An antibody Fv against the RNA-binding protein KhpA

A histidine in a loop, flanked by an arginine and a glycine, was the most distinctive residue of this site on the RNA-binding protein KhpA from Sporolactobacillus. The site also took in neighbouring helices and a strand near the end of the chain. All structures and changes in binding described here were predicted, and none was measured.

Target sequence, possibly a single domain: MEELIKAIVFPLIDDHEHVQIEKQEEPDHVTYVLTVAKQDMGKVIGRHGSVAEAVRTVVSAVGSAKGLDVRFLIRE

Starting Fv: VH: EVQLLESGGGLVQPGGSLRLSCAASGITDFGDYDMYWVRQAPGKGLEWIGSIHGGSSSNTYYADSAKGRFTISRDNSKNTLYLQMNSLRAEDTAVYYCARGLDPDTLAFDLWGQGTLVTVSS VL: DIQMTQSPSSLSASVGDRVTITCQASESYLDYNLAWYQQKPGKAPKLLIYRVDDLQSGVPSRFSGSGSGTDFTLTISSLQPEDFATYYCQQGYYDGTLIITFGGGTKVEIK

The two are predicted to dock like this:
Amino acid sequence: MEELIKAIVFPLIDDHEHVQIEKQEEPDHVTYVLTVAKQDMGKVIGRHGSVAEAVRTVVSAVGSAKGLDVRFLIRE
Amino acid sequence: EVQLLESGGGLVQPGGSLRLSCAASGITDFGDYDMYWVRQAPGKGLEWIGSIHGGSSSNTYYADSAKGRFTISRDNSKNTLYLQMNSLRAEDTAVYYCARGLDPDTLAFDLWGQGTLVTVSS
Amino acid sequence: DIQMTQSPSSLSASVGDRVTITCQASESYLDYNLAWYQQKPGKAPKLLIYRVDDLQSGVPSRFSGSGSGTDFTLTISSLQPEDFATYYCQQGYYDGTLIITFGGGTKVEIK
Repeated sequence: MEELIKAIVFPLIDDHEHVQIEKQEEPDHVTYVLTVAKQDMGKVIGRHGSVAEAVRTVVSAVGSAKGLDVRFLIRE
Repeated sequence: EVQLLESGGGLVQPGGSLRLSCAASGITDFGDYDMYWVRQAPGKGLEWIGSIHGGSSSNTYYADSAKGRFTISRDNSKNTLYLQMNSLRAEDTAVYYCARGLDPDTLAFDLWGQGTLVTVSS
Repeated sequence: DIQMTQSPSSLSASVGDRVTITCQASESYLDYNLAWYQQKPGKAPKLLIYRVDDLQSGVPSRFSGSGSGTDFTLTISSLQPEDFATYYCQQGYYDGTLIITFGGGTKVEIK
């Protein structure tokens, strides 16, 4: 999952060294938290949330294939 | 001075229609901004009603309370946003604000009009 | 739909006090588009904070935002007489459509 998120995000951003992905496990779901540099926030969100929505859709679909509720958050 | 000014509010009977306007002044490239309608019933909180994208698509989105009854449009040549309200109900009584989106990747409203009062009453 | 729960619904504080207002979202994956607004009686709302913790231009530095997951906070580090107002949090996201939800508001009164 983390490698998939990186594969989508890295081509879009400038500061790869600030990228962090944290996995937060809960009893009923898993959340992946992407941290990027402030200057890259707009690039990972995209116009009208298009990039963030695409990542969330892929993450949710992969999770569902494994019977898991997987969620995705973006932070700076 | 950059500002938004709503107009067209007033008293209307249930089932009636009303068209609100929002005139923008001092805004360069008005057509590039996402625009929003937000209402506030007397003594109550804020409620998003709907939005229209800037740029070429001008896609519209509506809260469930507005779907099928309200229509958002814009005329970028006149720097004006519109809200057509049909089938009005008493619960639509509110001050209606237009607002400008900060930018397309941020859902925050950095410029607001003064509001126009709509009263729906028999 | 995502609900935003603000607390407290009202508070009283003295000039100079540190004031904390909280906002709780019903779902955790939407925290990148969280904003705070100030509204004074008879006036339109004014944007204070966007994207959780970014201060809007012209807003005093005593205002700050923080939070993650479902829990978000607006802090006024030293309350001033001009800060008594109602404060709203707001979130938004795209997920097949657009959802924008405001919190119920917090009225701040000065003792």

Numbering runs sequentially along each chain. Binder residues are marked VH or VL, and unmarked numbered residues belong to the target. Each trial was built on and compared with the incumbent, the best design up to that point.

Trial 1. Isoleucine in place of VH Pro104, leucine in place of VL Tyr32 and alanine in place of VL Gly96 ranked far worse. In CDR-H3, the proline had rested against Arg47 and made a backbone hydrogen bond with His48. The CDR-L1 tyrosine had covered Ile45 and Ile74, and the CDR-L3 glycine's backbone had bonded to Glu53. The variant could not be placed reliably, so the cause was unclear, and the starting design stayed.

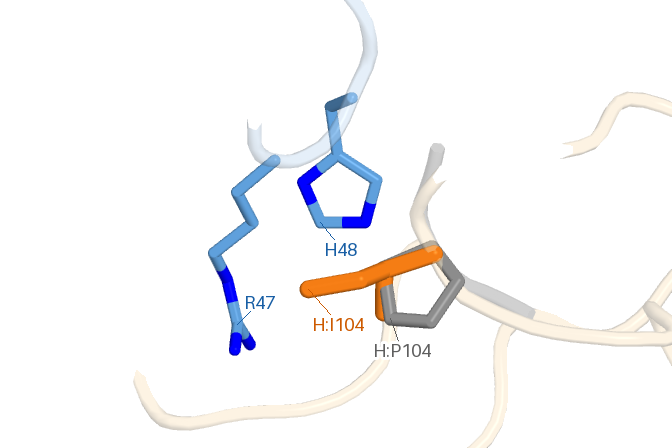
Isoleucine in place of VH Pro104 near Arg47 and His48, with the old side chain gray, the new one orange and target residues blue. Only one of the repeated predictions is pictured each time, with dashes for its possible hydrogen bonds; a bond that most other predictions lack is treated as absent in the text.

Trial 2. With glutamate in place of VH Gly55 and aspartate in place of VL Tyr94, the design ranked worse and was dropped. The CDR-H2 glycine had made no lasting contact, whereas the CDR-L3 tyrosine had leaned on His48 and bonded to Arg56 through its backbone. The new pose was uncertain, but trading a ring for a short acid may have left His48 less covered.

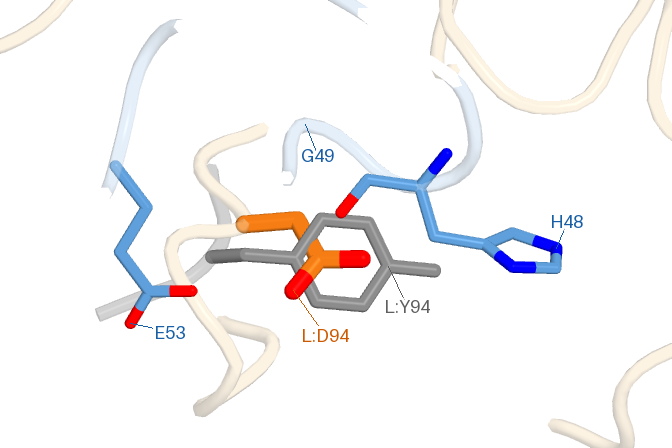
Aspartate in place of VL Tyr94, laid onto the earlier pose, with His48, Gly49 and Glu53.

Trial 3. Tryptophan in place of VH His53 and glutamine in place of VL Asp54 together ranked worse, leaving the incumbent unchanged. The CDR-H2 histidine had touched and hydrogen-bonded to His48. The CDR-L2 aspartate had formed a salt bridge with Lys38, although it also lay near the like-charged Glu76. No dependable model showed what took over from these contacts.

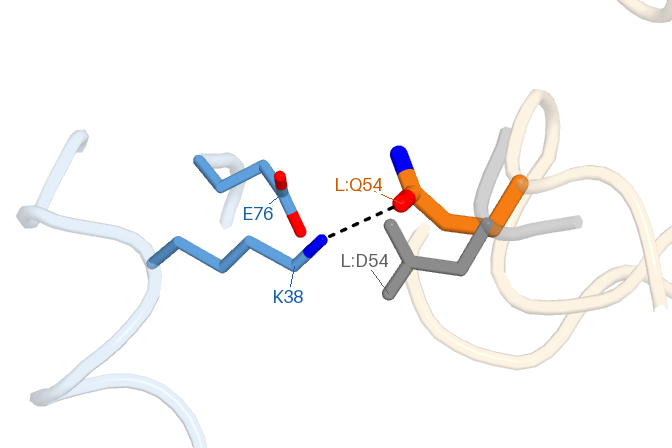
Glutamine in place of VL Asp54, with Lys38 and Glu76.

Trial 4. Isoleucine in place of VL Leu30, lysine in place of VL Asp53 and tryptophan in place of VL Tyr94 ranked better, and all were kept. The CDR-L2 aspartate had sat close to the negative Glu76, while the lysine lay against that residue and bonded to its backbone. The tryptophan extended the packing from His48 to Gly49, added a hydrogen bond to the His48 backbone and retained the bond to Arg56. The isoleucine lost a faint touch on Leu73, and VL Tyr32 gained contact with Met41. Relief of repulsion and a broader ring were both plausible contributors.

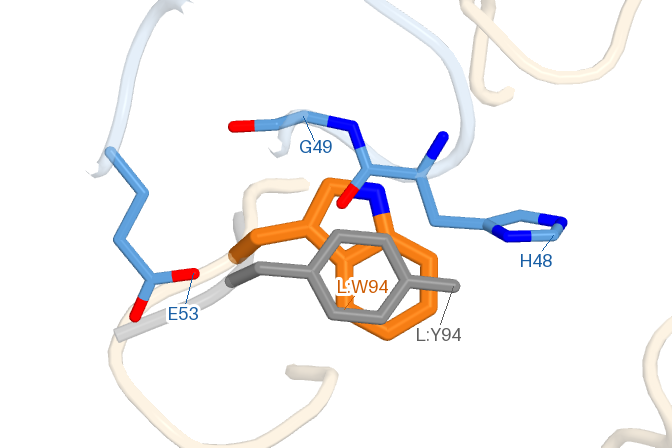
Tryptophan in place of VL Tyr94, with His48, Gly49 and Glu53.

Trial 5. Proline in place of VH Gly54, phenylalanine in place of VL Tyr32 and asparagine in place of VL Asp54 ranked far worse and were discarded. The contacts did little to explain this. Phenylalanine still covered Met41, Ile45 and Ile74, asparagine hydrogen-bonded to Lys38 and Glu76, and VL Arg51 gained a salt bridge with Glu76. The proline gave up only slight contact with Arg47 and His48, though its rigid backbone may have strained CDR-H2.

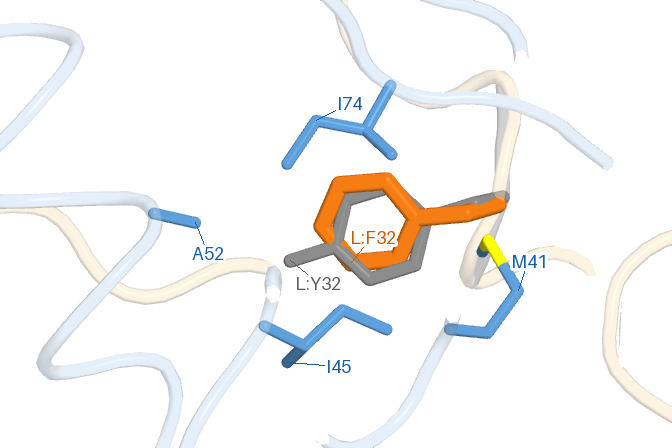
Phenylalanine in place of VL Tyr32, with Met41, Ile45, Ala52 and Ile74.

Trial 6. A design with tyrosine in place of VH Asp105 and glutamine in place of VL Asp54 ranked better and became the incumbent. In CDR-H3, the tyrosine lay on Gly42 and Ile45 as the aspartate had, and a ring probably suited that nonpolar helix surface better than a charge. The glutamine removed an acid from beside Glu76, and packed against and hydrogen-bonded to both Lys38 and Glu76. VL Arg51 also paired with Glu76. The same glutamine had been in trial 3, so the accompanying replacements evidently mattered.

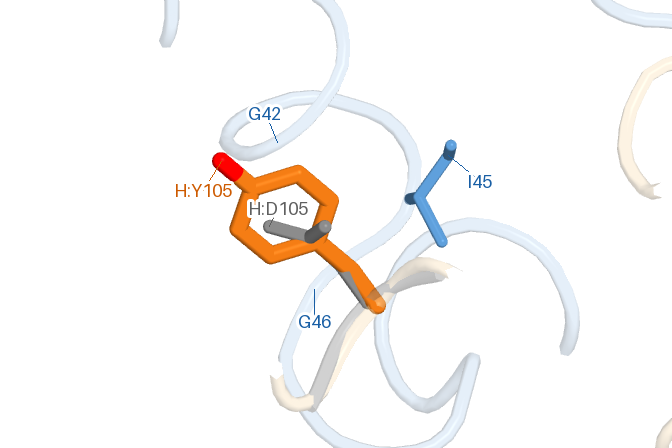
Tyrosine in place of VH Asp105, with Gly42, Ile45 and Gly46.

Trial 7. Glycine in place of VH Asp34 with alanine in place of VL Asp31 ranked far worse, and neither was retained. The VH aspartate, in CDR-H1, had touched and hydrogen-bonded to His48, and the VL aspartate, in CDR-L1, had rested on Leu73. The variant's position was unresolved, but glycine had no side chain with which to keep that bond.

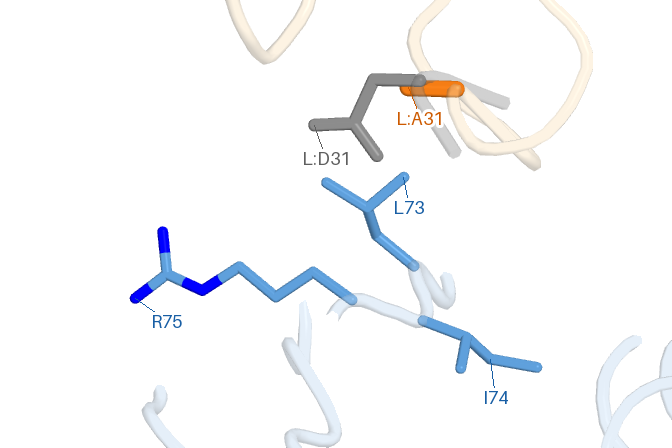
Alanine in place of VL Asp31, with Leu73, Ile74 and Arg75.

Trial 8. Glutamate in place of VH Asp34, proline in place of VH His53 and valine in place of VL Tyr32 ranked far worse, so the incumbent stood. Both VH residues had bonded to His48, and the tyrosine had spanned Met41, Ile45 and Ile74. No trustworthy pose emerged. Glutamate kept the charge but lengthened the side chain, and valine was probably too small to cover the hydrophobic patch.

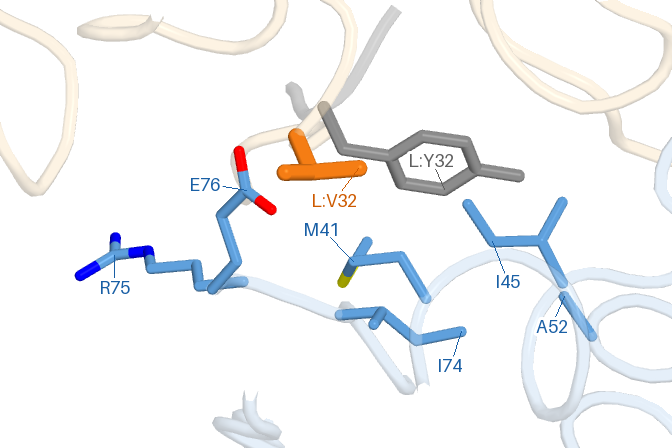
Valine in place of VL Tyr32, with Met41, Ile45, Ala52, Ile74, Arg75 and Glu76.

Trial 9. With tryptophan in place of VH His53 and glutamate in place of VL Asp31, the design ranked better and took over. The tryptophan still packed against His48, without the histidine's hydrogen bond. The aspartate had paired with Arg75 at the start but by now only rested on Leu73, and the longer glutamate restored the salt bridge. VL Tyr29 also gained contact with Arg56. The extra reach may have helped, and the tryptophan, also present in trial 3, was at least tolerated here.

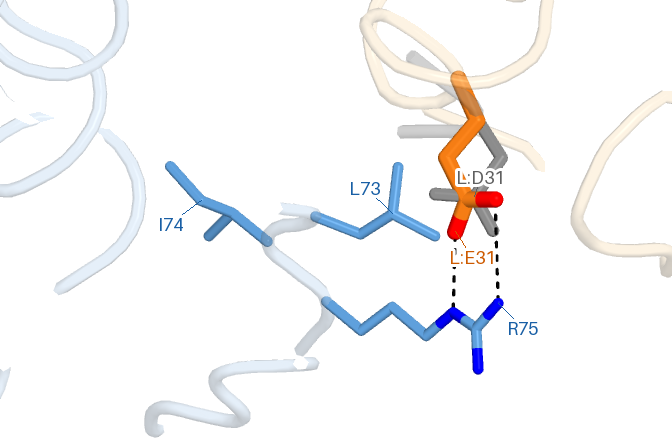
Glutamate in place of VL Asp31, with Leu73, Ile74 and Arg75.

Trial 10. Lysine in place of VH Gly54 and alanine in place of VH Tyr105 ranked far worse and were set aside. The glycine had grazed Arg47, and the tyrosine had lain across Gly42, Gly46 and Arg47. The model was too uncertain to read, but a positive charge near Arg47 and the loss of the ring were both possible costs.

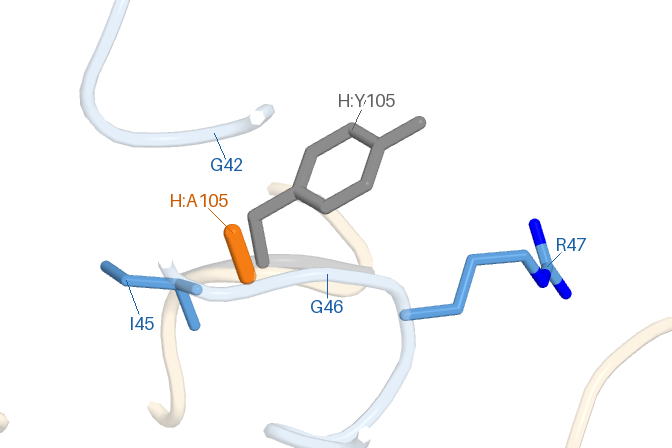
Alanine in place of VH Tyr105, laid onto the earlier pose, with Gly42, Ile45, Gly46 and Arg47.

Trial 11. Tyrosine in place of VH Asp34, histidine in place of VH Trp53 and isoleucine in place of VL Tyr32 ranked far worse, and the incumbent remained. The histidine merely restored the starting residue beside His48. Although the variant had no clear placement, suspicion fell more on losing the aspartate's bond to His48 or the tyrosine's cover of Met41, Ile45 and Ile74.

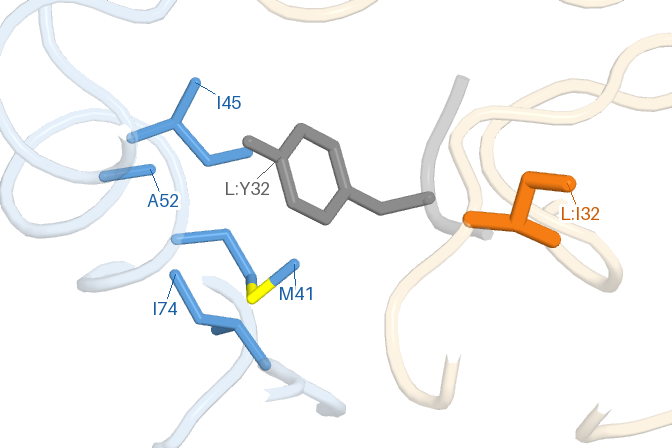
Isoleucine in place of VL Tyr32, laid onto the earlier pose, with Met41, Ile45, Ala52 and Ile74.

Trial 12. Isoleucine in place of VH Gly54, leucine in place of VL Ile30 and valine in place of VL Ile100 ranked better and were carried forward. The new isoleucine only brushed Arg47 and His48, where glycine had brushed Arg47. The restored leucine kept a light touch on Arg56, and VL position 100 had no steady contact before or after. VL Asp95 gained a salt bridge with Arg56, so the benefit may have been indirect.

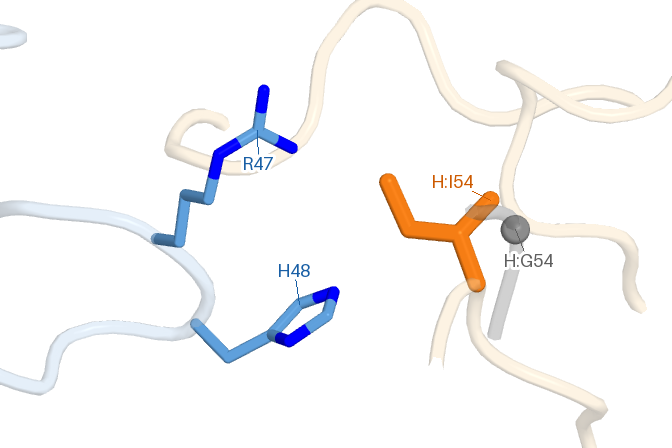
Isoleucine in place of VH Gly54, with Arg47 and His48.

Trial 13. The pairing of glutamine in place of VH Asp34 and histidine in place of VL Gly96 ranked far worse and was not kept. The aspartate had bonded to His48, and the glycine had just reached Glu53. With the pose in doubt, either a poorer partner for His48 or crowding in CDR-L3 could have been responsible.

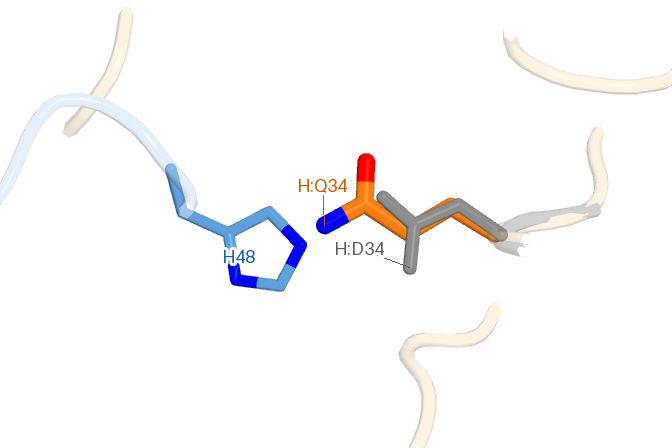
Glutamine in place of VH Asp34, laid onto the earlier pose, with His48.

Trial 14. Tyrosine in place of VH Asp34 and glycine in place of VL Tyr29 ranked far worse, leaving the incumbent as it was. The CDR-L1 tyrosine had only skimmed Leu73, so the aspartate's bond to His48 seemed the likelier loss. No reliable structure was obtained to support this.

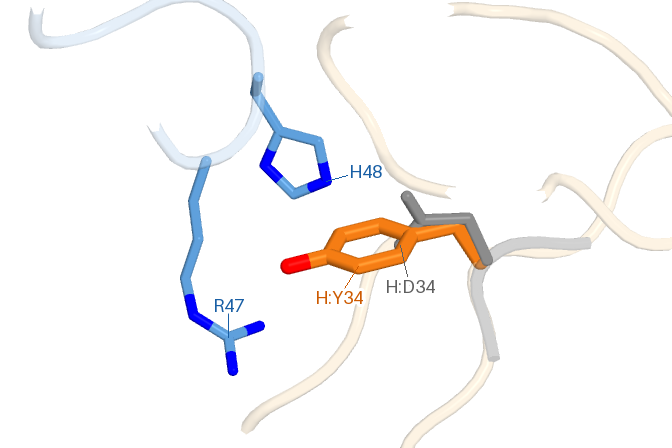
Tyrosine in place of VH Asp34, laid onto the earlier pose, with Arg47 and His48.

Trial 15. Leucine in place of VH Ile54, lysine in place of VL Ser28 and serine in place of VL Asp95 ranked far worse and were rejected. The leucine grazed Arg47 but no longer His48. In CDR-L1, the lysine formed a salt bridge with Glu26 where serine had made no steady contact. The serine in CDR-L3 removed a like charge near Glu53 but gave up the salt bridge with Arg56. VL Tyr32 also lost Ile74, and VL Arg51 lost Met41. These losses apparently outweighed the gains.

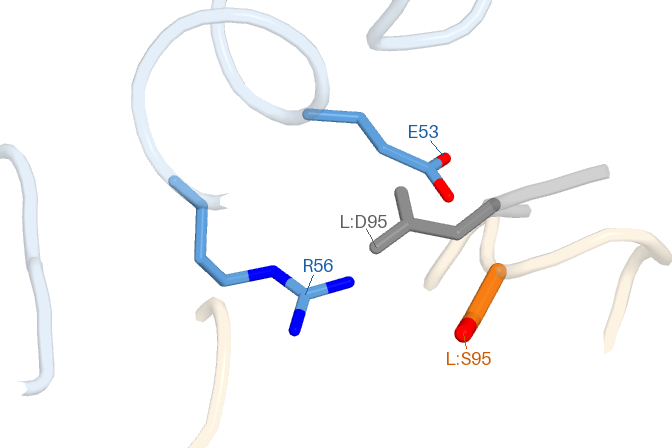
Serine in place of VL Asp95, with Glu53 and Arg56.

The best design overall came from trial 12. It ranked far better than the start and had a confidently predicted interface. It differed by VH Trp53, Ile54 and Tyr105, and VL Glu31, Lys53, Gln54, Trp94 and Val100.

Final Fv: VH: EVQLLESGGGLVQPGGSLRLSCAASGITDFGDYDMYWVRQAPGKGLEWIGSIWIGSSSNTYYADSAKGRFTISRDNSKNTLYLQMNSLRAEDTAVYYCARGLDPYTLAFDLWGQGTLVTVSS VL: DIQMTQSPSSLSASVGDRVTITCQASESYLEYNLAWYQQKPGKAPKLLIYRVKQLQSGVPSRFSGSGSGTDFTLTISSLQPEDFATYYCQQGYWDGTLIVTFGGGTKVEIK

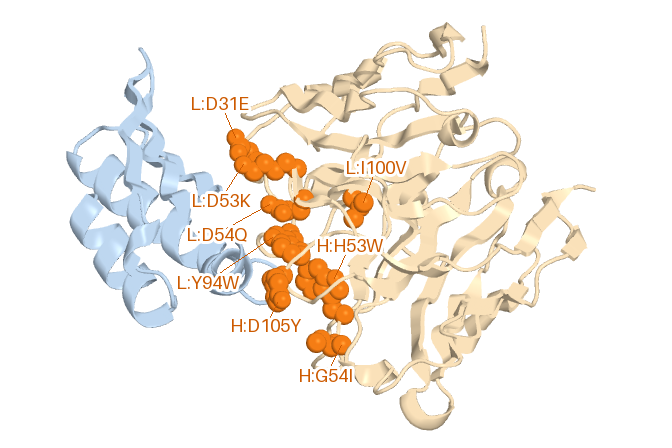
The whole final complex, with the target pale blue, the binder pale orange and side chains that differ from the start as orange spheres.

No trial tested a replacement alone, so the preferences of this target remained inferences. The predictions favored surrounding His48 with a short hydrogen-bonding acid at VH Asp34, rings at VH Trp53 and VL Trp94, and the backbone of VH Pro104. On the nonpolar surface they favored tyrosines, with VH Tyr105 over Gly42 and Ile45, and VL Tyr32 over Ile45 and Ile74. Among the charged residues, they favored VL Glu31 reaching Arg75, VL Asp95 pairing with Arg56, and basic or neutral polar side chains at VL Arg51, Lys53 and Gln54 around Glu76.

The predictions argued against acids beside Glu76 and against small side chains at VL position 94 or VH position 105. They argued most consistently against replacing VH Asp34 or VL Tyr32, since every design that did so ranked far worse, even with glutamate or phenylalanine as the substitute.